Student: The target is a cyclophilin-like domain-containing protein from Pseudomonadota.

Target sequence: MPIPIQITAGQTVLNAVLNDTTTARALAARLPMTVEGQRAEFDYCCIARTALETNPAELQDGWTNGDLLYGGGWFAILFAGQEQSKSYRDQMIVGHLEKGELARVRALGANESFTLSLR

Starting minibinder: LLTDEEKEEVIDEILDEMEEVAGGKLTEEEFEEFAEQVRNLLFSRKITQEQAESHRAFIISYVEKFVQ

Predicted starting complex, target first:
Amino acid sequence: MPIPIQITAGQTVLNAVLNDTTTARALAARLPMTVEGQRAEFDYCCIARTALETNPAELQDGWTNGDLLYGGGWFAILFAGQEQSKSYRDQMIVGHLEKGELARVRALGANESFTLSLR
Amino acid sequence: LLTDEEKEEVIDEILDEMEEVAGGKLTEEEFEEFAEQVRNLLFSRKITQEQAESHRAFIISYVEKFVQ
């Protein structure tokens, strides 16, 4: 069952949904959480120090723009690059931004503090 | 774009700078956690030298704040 969350950066509140993966459920159990992110070419890559349980069967290659990723010490808001993304193997996708939020995340600044919370 | 060997060199430089800025205030476990995160970041994407330098600055600033 999908889990509605909000991702807040300053005055911008992005609506998203966590999926039903093992990692997404573990992430939801630890909210609220604040992570510090740096804007890169395809995503905000945010330091996420808490390792979460991962089921290898739920890993996927590539992403769709709007996907949320949690793994390898990082939380990422993937806002671009889906057409090139298939070469990136074994990605732990944990959720997705709701419709319309992709443009809003793309408008954010270079470094952002993101607070994730249950909605 | 950086080769894998060039990425390893950048990682080593980042880890050396992390140790310097931490000033002995990171536990061994904390340092190893950051080291693994740095490695995962640099190997997860195709990056230029300029992008690697940007990631380095971000990571070092984070560590400086973390140990305060």

Tutor: All structures and binding outcomes here are computed predictions, not measurements.

Student: The first trial puts Gln37Leu + Ser54Gly into the binder. What do those residues touch?

Tutor: Gln37, in helix 2, rests on the target's Gly73 and Trp74, hydrogen bonding to Gly73's backbone. Ser54, in helix 3, hydrogen bonds to the target's Gln38. The pair is predicted to stabilize the complex greatly and becomes the working design. Leu37 gives up the Gly73 bond but reaches the target's Ile47, while Gly54 keeps a backbone bond to Gln38. Leucine plausibly suits this nonpolar patch, though neither mutation is tested alone.

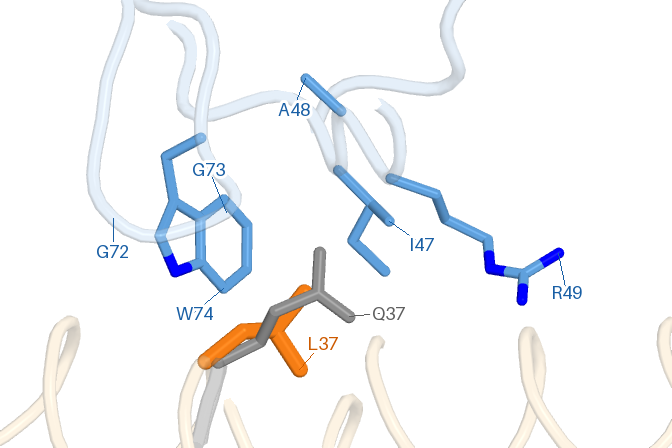
Gln37Leu near the target's Ile47, Gly73 and Trp74, with the old side chain gray, the new one orange and target residues blue. In every panel, a dashed line is a polar contact in that particular model; the text goes by what most predictions agree on, which may be fewer bonds.

Student: What about Phe34Met + Leu37Phe?

Tutor: Phe34 lies against the target's Arg49, and Leu37 against its Ile47, Gly73 and Trp74. These mutations are predicted to destabilize the complex severely. No reliable binding arrangement emerges, so contacts cannot explain why.

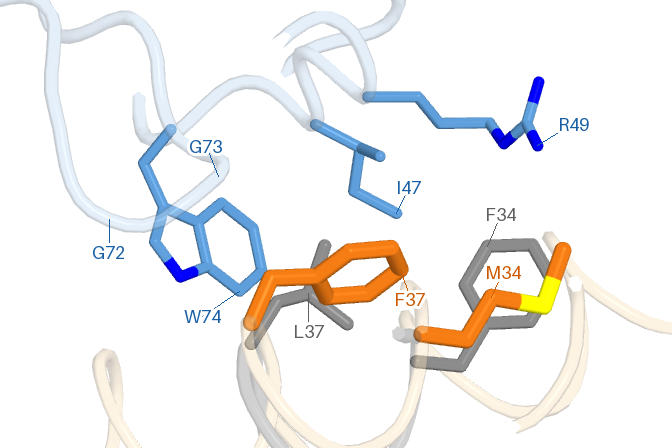
Leu37Phe and Phe34Met with the target's Ile47, Arg49 and Trp74.

Student: And Leu41Gln?

Tutor: Leu41, in helix 2, leans on the target's Trp74. Strong destabilization is predicted. Glutamine still meets Trp74 and adds the target's Cys45, but probably pays for burying a polar amide without a hydrogen-bond partner.

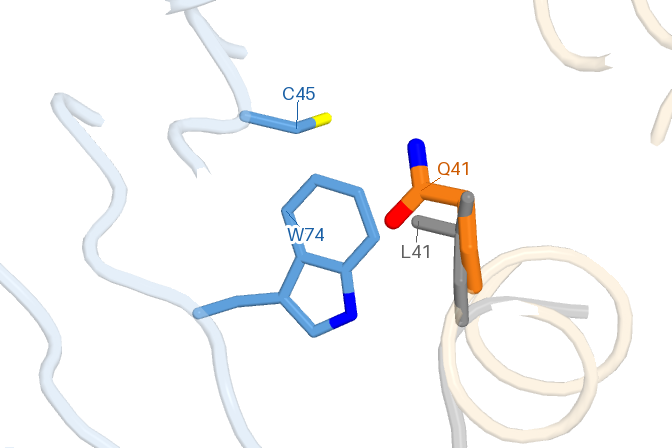
Leu41Gln beside the target's Cys45 and Trp74.

Student: How does Ser44Thr + Tyr62Ala fare?

Tutor: Ser44 only grazes the target's Tyr88, while Tyr62, in helix 3, covers its Ile47. The pair is predicted to destabilize the complex sharply. Thr44 brushes the target's Gln91, and Ala62 hardly reaches Ile47. Losing the ring's cover is a likely cause, though threonine may contribute.

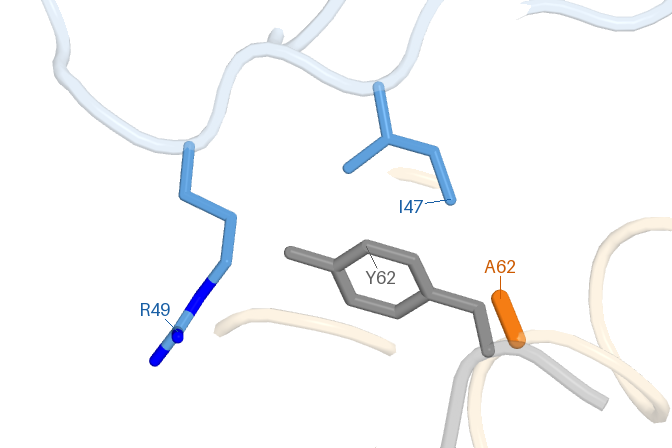
Tyr62Ala near the target's Ile47 and Arg49.

Student: What happens with Leu41Phe + Phe66Asn?

Tutor: Leu41 contacts the target's Trp74, and Phe66 its Arg49. The prediction is a less stable complex. Phe41 adds the target's Cys45, but Asn66 nearly loses Arg49. An aromatic face can pair favorably with arginine, so that loss may matter, but the effects are not separated.

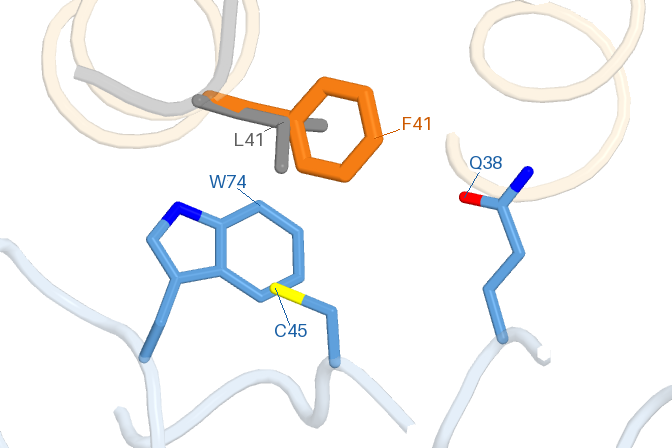
Leu41Phe with the target's Gln38, Cys45 and Trp74.

Student: And Lys46Gln?

Tutor: Lys46, in a binder loop, hydrogen bonds to the target's Ser87. This mutation is predicted to destabilize the complex greatly. Glutamine keeps that bond and adds contact with the target's Tyr88, so local contacts don't explain it. Lysine's positive charge may matter.

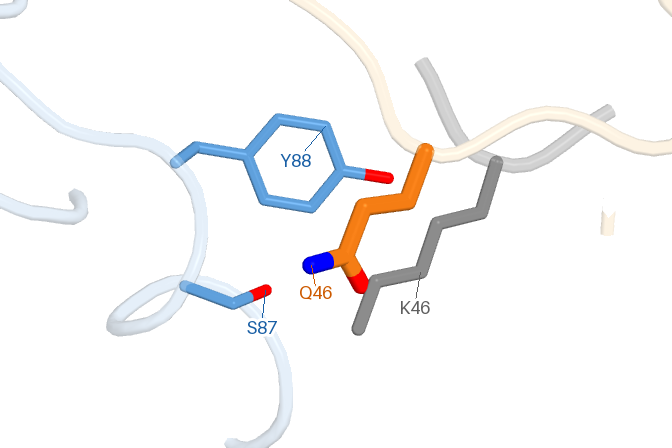
Lys46Gln beside the target's Ser87 and Tyr88.

Student: What does Phe58Tyr do?

Tutor: Phe58, in helix 3, nestles among the target's Glu36, Gly37, Gln38, Ile47 and Trp74. Tyrosine is predicted to destabilize the complex. It hydrogen bonds to the backbones of Glu36 and Ile47 but no longer packs against Glu36 or Gly37. The bonds may not repay the cost of burying a hydroxyl.

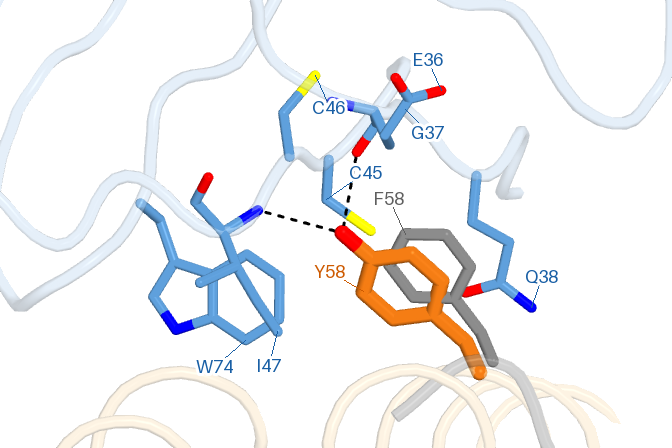
Phe58Tyr among the target's Glu36, Gln38, Ile47 and Trp74.

Student: How about Glu33Gln + Leu37Tyr?

Tutor: Glu33 forms a salt bridge with the target's Arg49, and Leu37 sits on its Ile47, Gly73 and Trp74. A large destabilization is predicted. Both new residues hydrogen bond to the target around Arg49, but the salt bridge disappears, as does the binder's Phe34 contact there. Lost charge pairing, crowding by tyrosine, or both could be responsible.

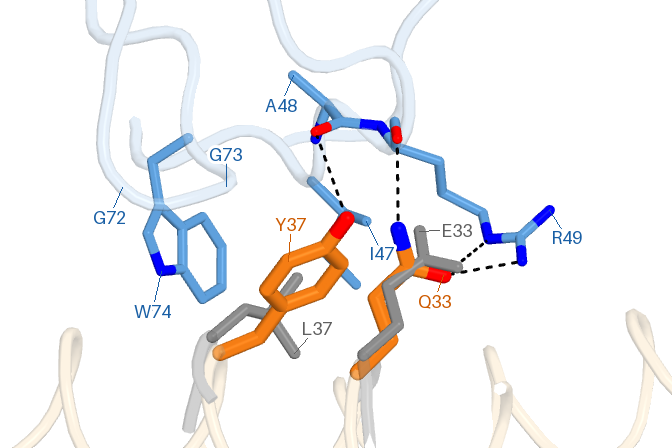
Leu37Tyr and Glu33Gln near the target's Ile47, Arg49 and Trp74.

Student: And Leu37Thr by itself?

Tutor: Leu37 spans the target's Ile47, Gly73 and Trp74. With threonine, the complex is predicted to be far less stable. Only the Gly73 contact survives, suggesting that threonine is too short and polar for this patch.

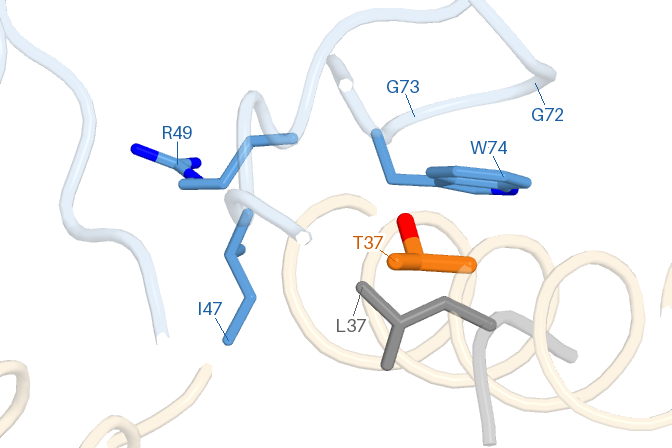
Leu37Thr with the target's Ile47, Gly73 and Trp74.

Student: What comes of Phe58Ser?

Tutor: The phenylalanine reaches from the target's Glu36 and Gln38 across to Ile47 and Trp74. Serine is predicted to destabilize the complex heavily. It touches only Gln38, and the binder's Gly54 and His55 lose their hydrogen bonds to that residue. The ring seems to seat this stretch of helix.

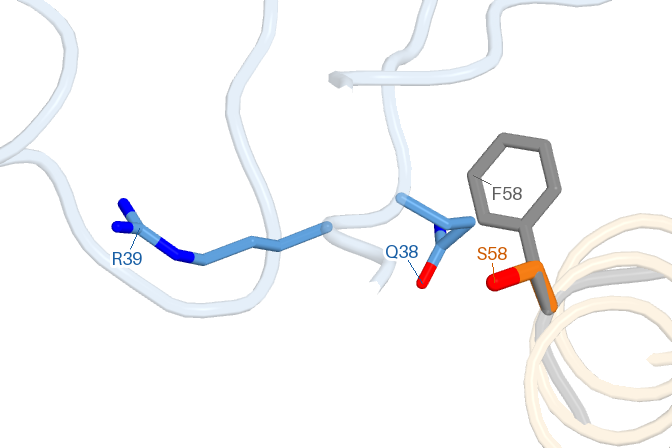
Phe58Ser near the target's Gln38 and Arg39, with the old binder laid onto the new pose.

Student: And Phe58Glu?

Tutor: It replaces the same ring, beside the target's Ile47 and Trp74. Predicted stability falls steeply. Again only the Gln38 contact remains, and the same neighboring bonds vanish. A carboxylate presumably suits this site poorly, especially near the target's acidic Glu36.

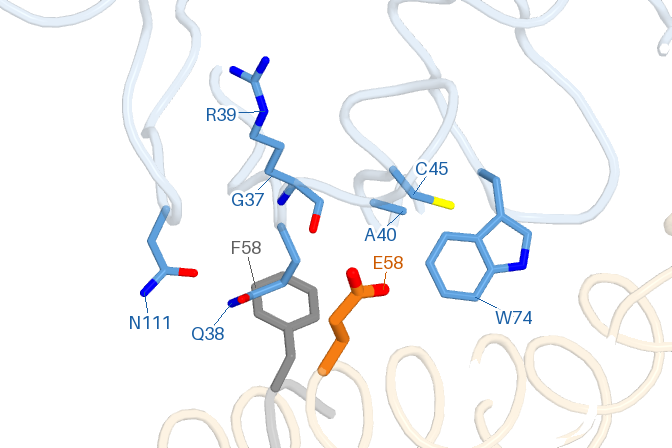
Phe58Glu with the target's Gly37, Gln38 and Trp74.

Student: What about Ser44Trp + Lys46Leu?

Tutor: Ser44 skims the target's Tyr88, and Lys46 bonds to its Ser87. The pair is predicted to destabilize the complex. Trp44 only brushes the target's Tyr88, Arg89 and Gln91, while Leu46 scarcely meets Tyr88. The added bulk apparently finds little to grip, and lysine's charge and bond are gone.

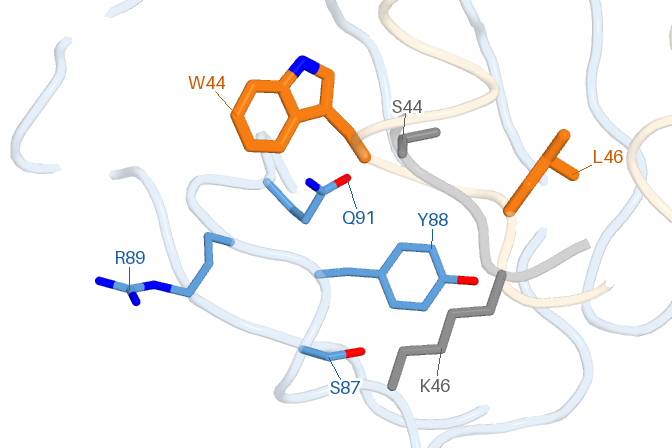
Lys46Leu and Ser44Trp near the target's Ser87, Tyr88, Arg89 and Gln91.

Student: How does Phe58Thr + Ile59Gly turn out?

Tutor: Phe58 packs broadly, including on the target's Trp74, which Ile59 just grazes. Severe destabilization is predicted, with no trustworthy pose. Removing the ring is costly in other trials, and glycine may also loosen the helix.

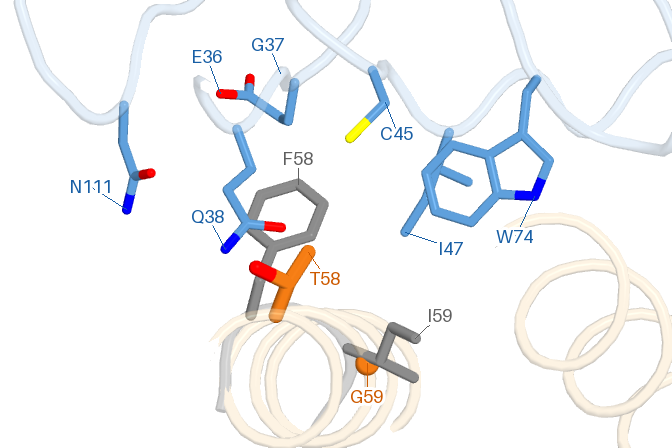
Phe58Thr and Ile59Gly near the target's Gln38, Ile47 and Trp74, with the variant laid onto the earlier design's pose.

Student: And Lys46Tyr?

Tutor: Lys46 supplies the hydrogen bond to the target's Ser87. Tyrosine is predicted to destabilize the complex greatly. It loses that bond, instead packing against the target's Tyr88 and bonding to it through the backbone. Since glutamine keeps the Ser87 bond and also fares badly, the missing charge is a plausible shared cause.

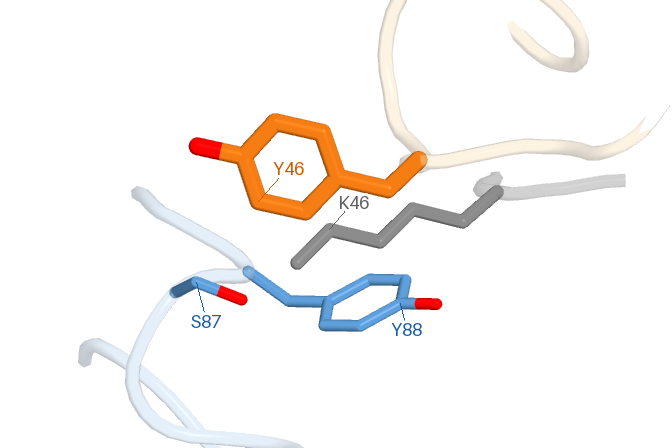
Lys46Tyr beside the target's Ser87 and Tyr88.

Student: What does His55Phe do?

Tutor: His55, in helix 3, hydrogen bonds to the target's Gln38. Phenylalanine is predicted to stabilize the complex and joins the working design. It packs against Gln38 and the target's Cys45, while the binder's Leu37 trades the target's Ile47 for Arg49. Nonpolar cover here seems worth more than histidine's hydrogen bond.

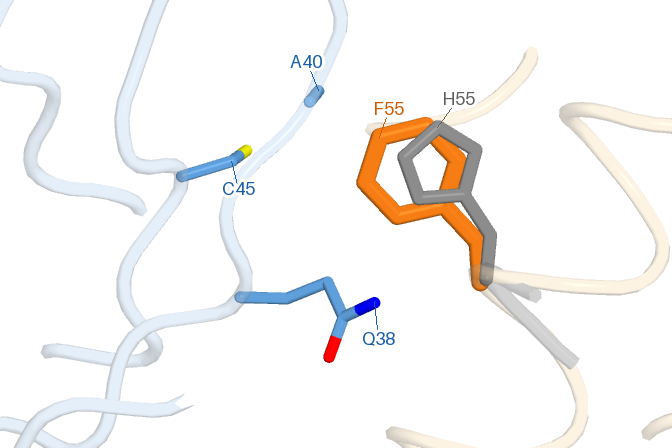
His55Phe with the target's Gln38, Ala40 and Cys45.

Student: What about Ile11Val + Leu41Phe?

Tutor: Ile11, in helix 1, has no lasting target contact, and Leu41 rests on the target's Trp74. The complex is predicted to lose stability. Val11 stays away from the target, while Phe41 gains its Cys45 as the binder's Phe55 loses it. The rings may compete for space, though valine could also affect the binder's fold.

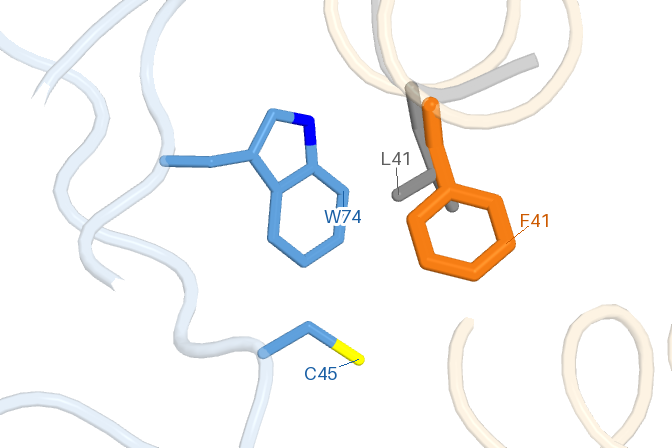
Leu41Phe beside the target's Cys45 and Trp74.

Student: And Leu41Ile + Lys46Gln?

Tutor: Leu41 meets the target's Trp74, and Lys46 now engages both its Ser87 and Tyr88. Together the mutations are predicted to destabilize the complex strongly. Ile41 adds the target's Cys45, while Gln46 keeps Tyr88 but loses Ser87. Lys46Gln is costly alone, so isoleucine's share is unclear.

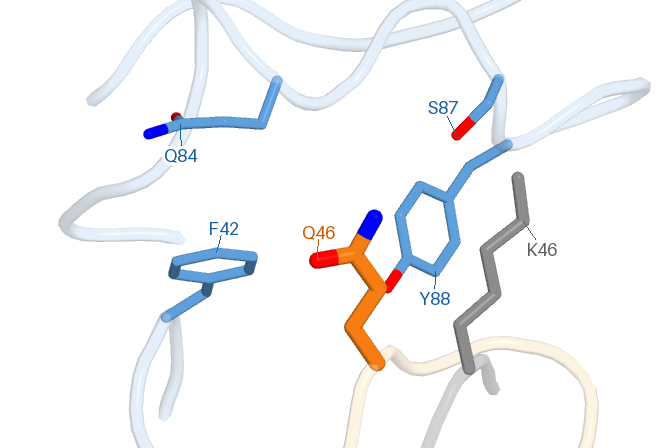
Lys46Gln near the target's Phe42, Gln84, Ser87 and Tyr88.

Student: What happens with Tyr62Leu?

Tutor: Tyr62 lies across the target's Glu36 and Ile47. Leucine is predicted to destabilize the complex severely, and no dependable pose is found. With the earlier alanine variant, this hints that the site needs a large, flat side chain.

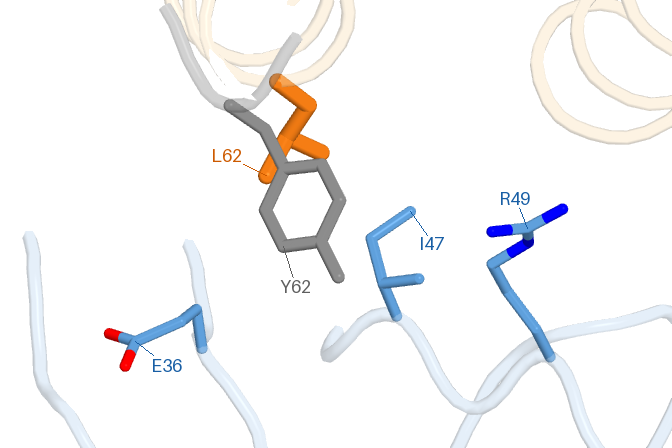
Tyr62Leu near the target's Glu36, Ile47 and Arg49.

Student: Which design comes out best overall?

Tutor: The one carrying Gln37Leu + Ser54Gly + His55Phe. It is predicted to form a far more stable complex than the start, with a confidently modelled interface.

Final sequence: LLTDEEKEEVIDEILDEMEEVAGGKLTEEEFEEFAELVRNLLFSRKITQEQAEGFRAFIISYVEKFVQ

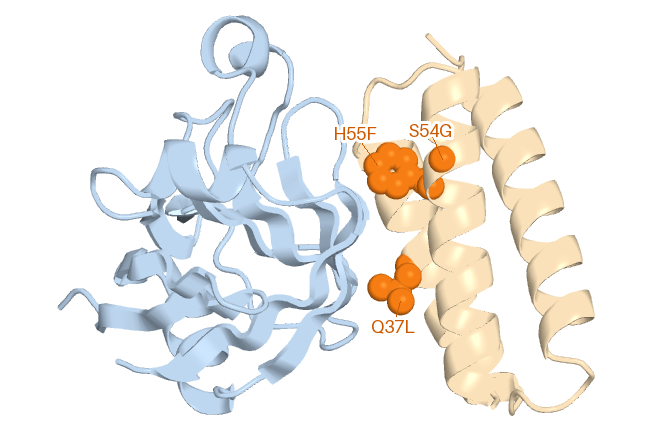
The whole final complex, with the target pale blue, the binder pale orange and side chains that differ from the start as orange spheres.

Student: So what does this target want from a binder?

Tutor: The predictions favor well-fitted nonpolar side chains over the target's Cys45, Ile47 and Trp74. On the binder, that means leucine at 37 and 41, phenylalanine at 55 and 58, and tyrosine at 62. Glycine at 54 accompanies the large gain, but its own contribution is unknown.

Around that core, the predictions favor keeping the binder's Lys46 by the target's Ser87 and Tyr88. The binder's Glu33, Phe34 and Phe66 also seem worth keeping around the target's Arg49, though each is changed only in a pair. Its Asn40, Arg45 and Gln51 make untested polar contacts with the target's Gly72, Asp43 and Glu41, respectively.

The predictions argue against polar residues at binder positions 37, 41 and 58, smaller ones at 58 and 62, and losing the charge at 46. Variants with rings at 37 or 41 also fare worse, and extra hydrogen bonds alone do not ensure a more stable predicted complex.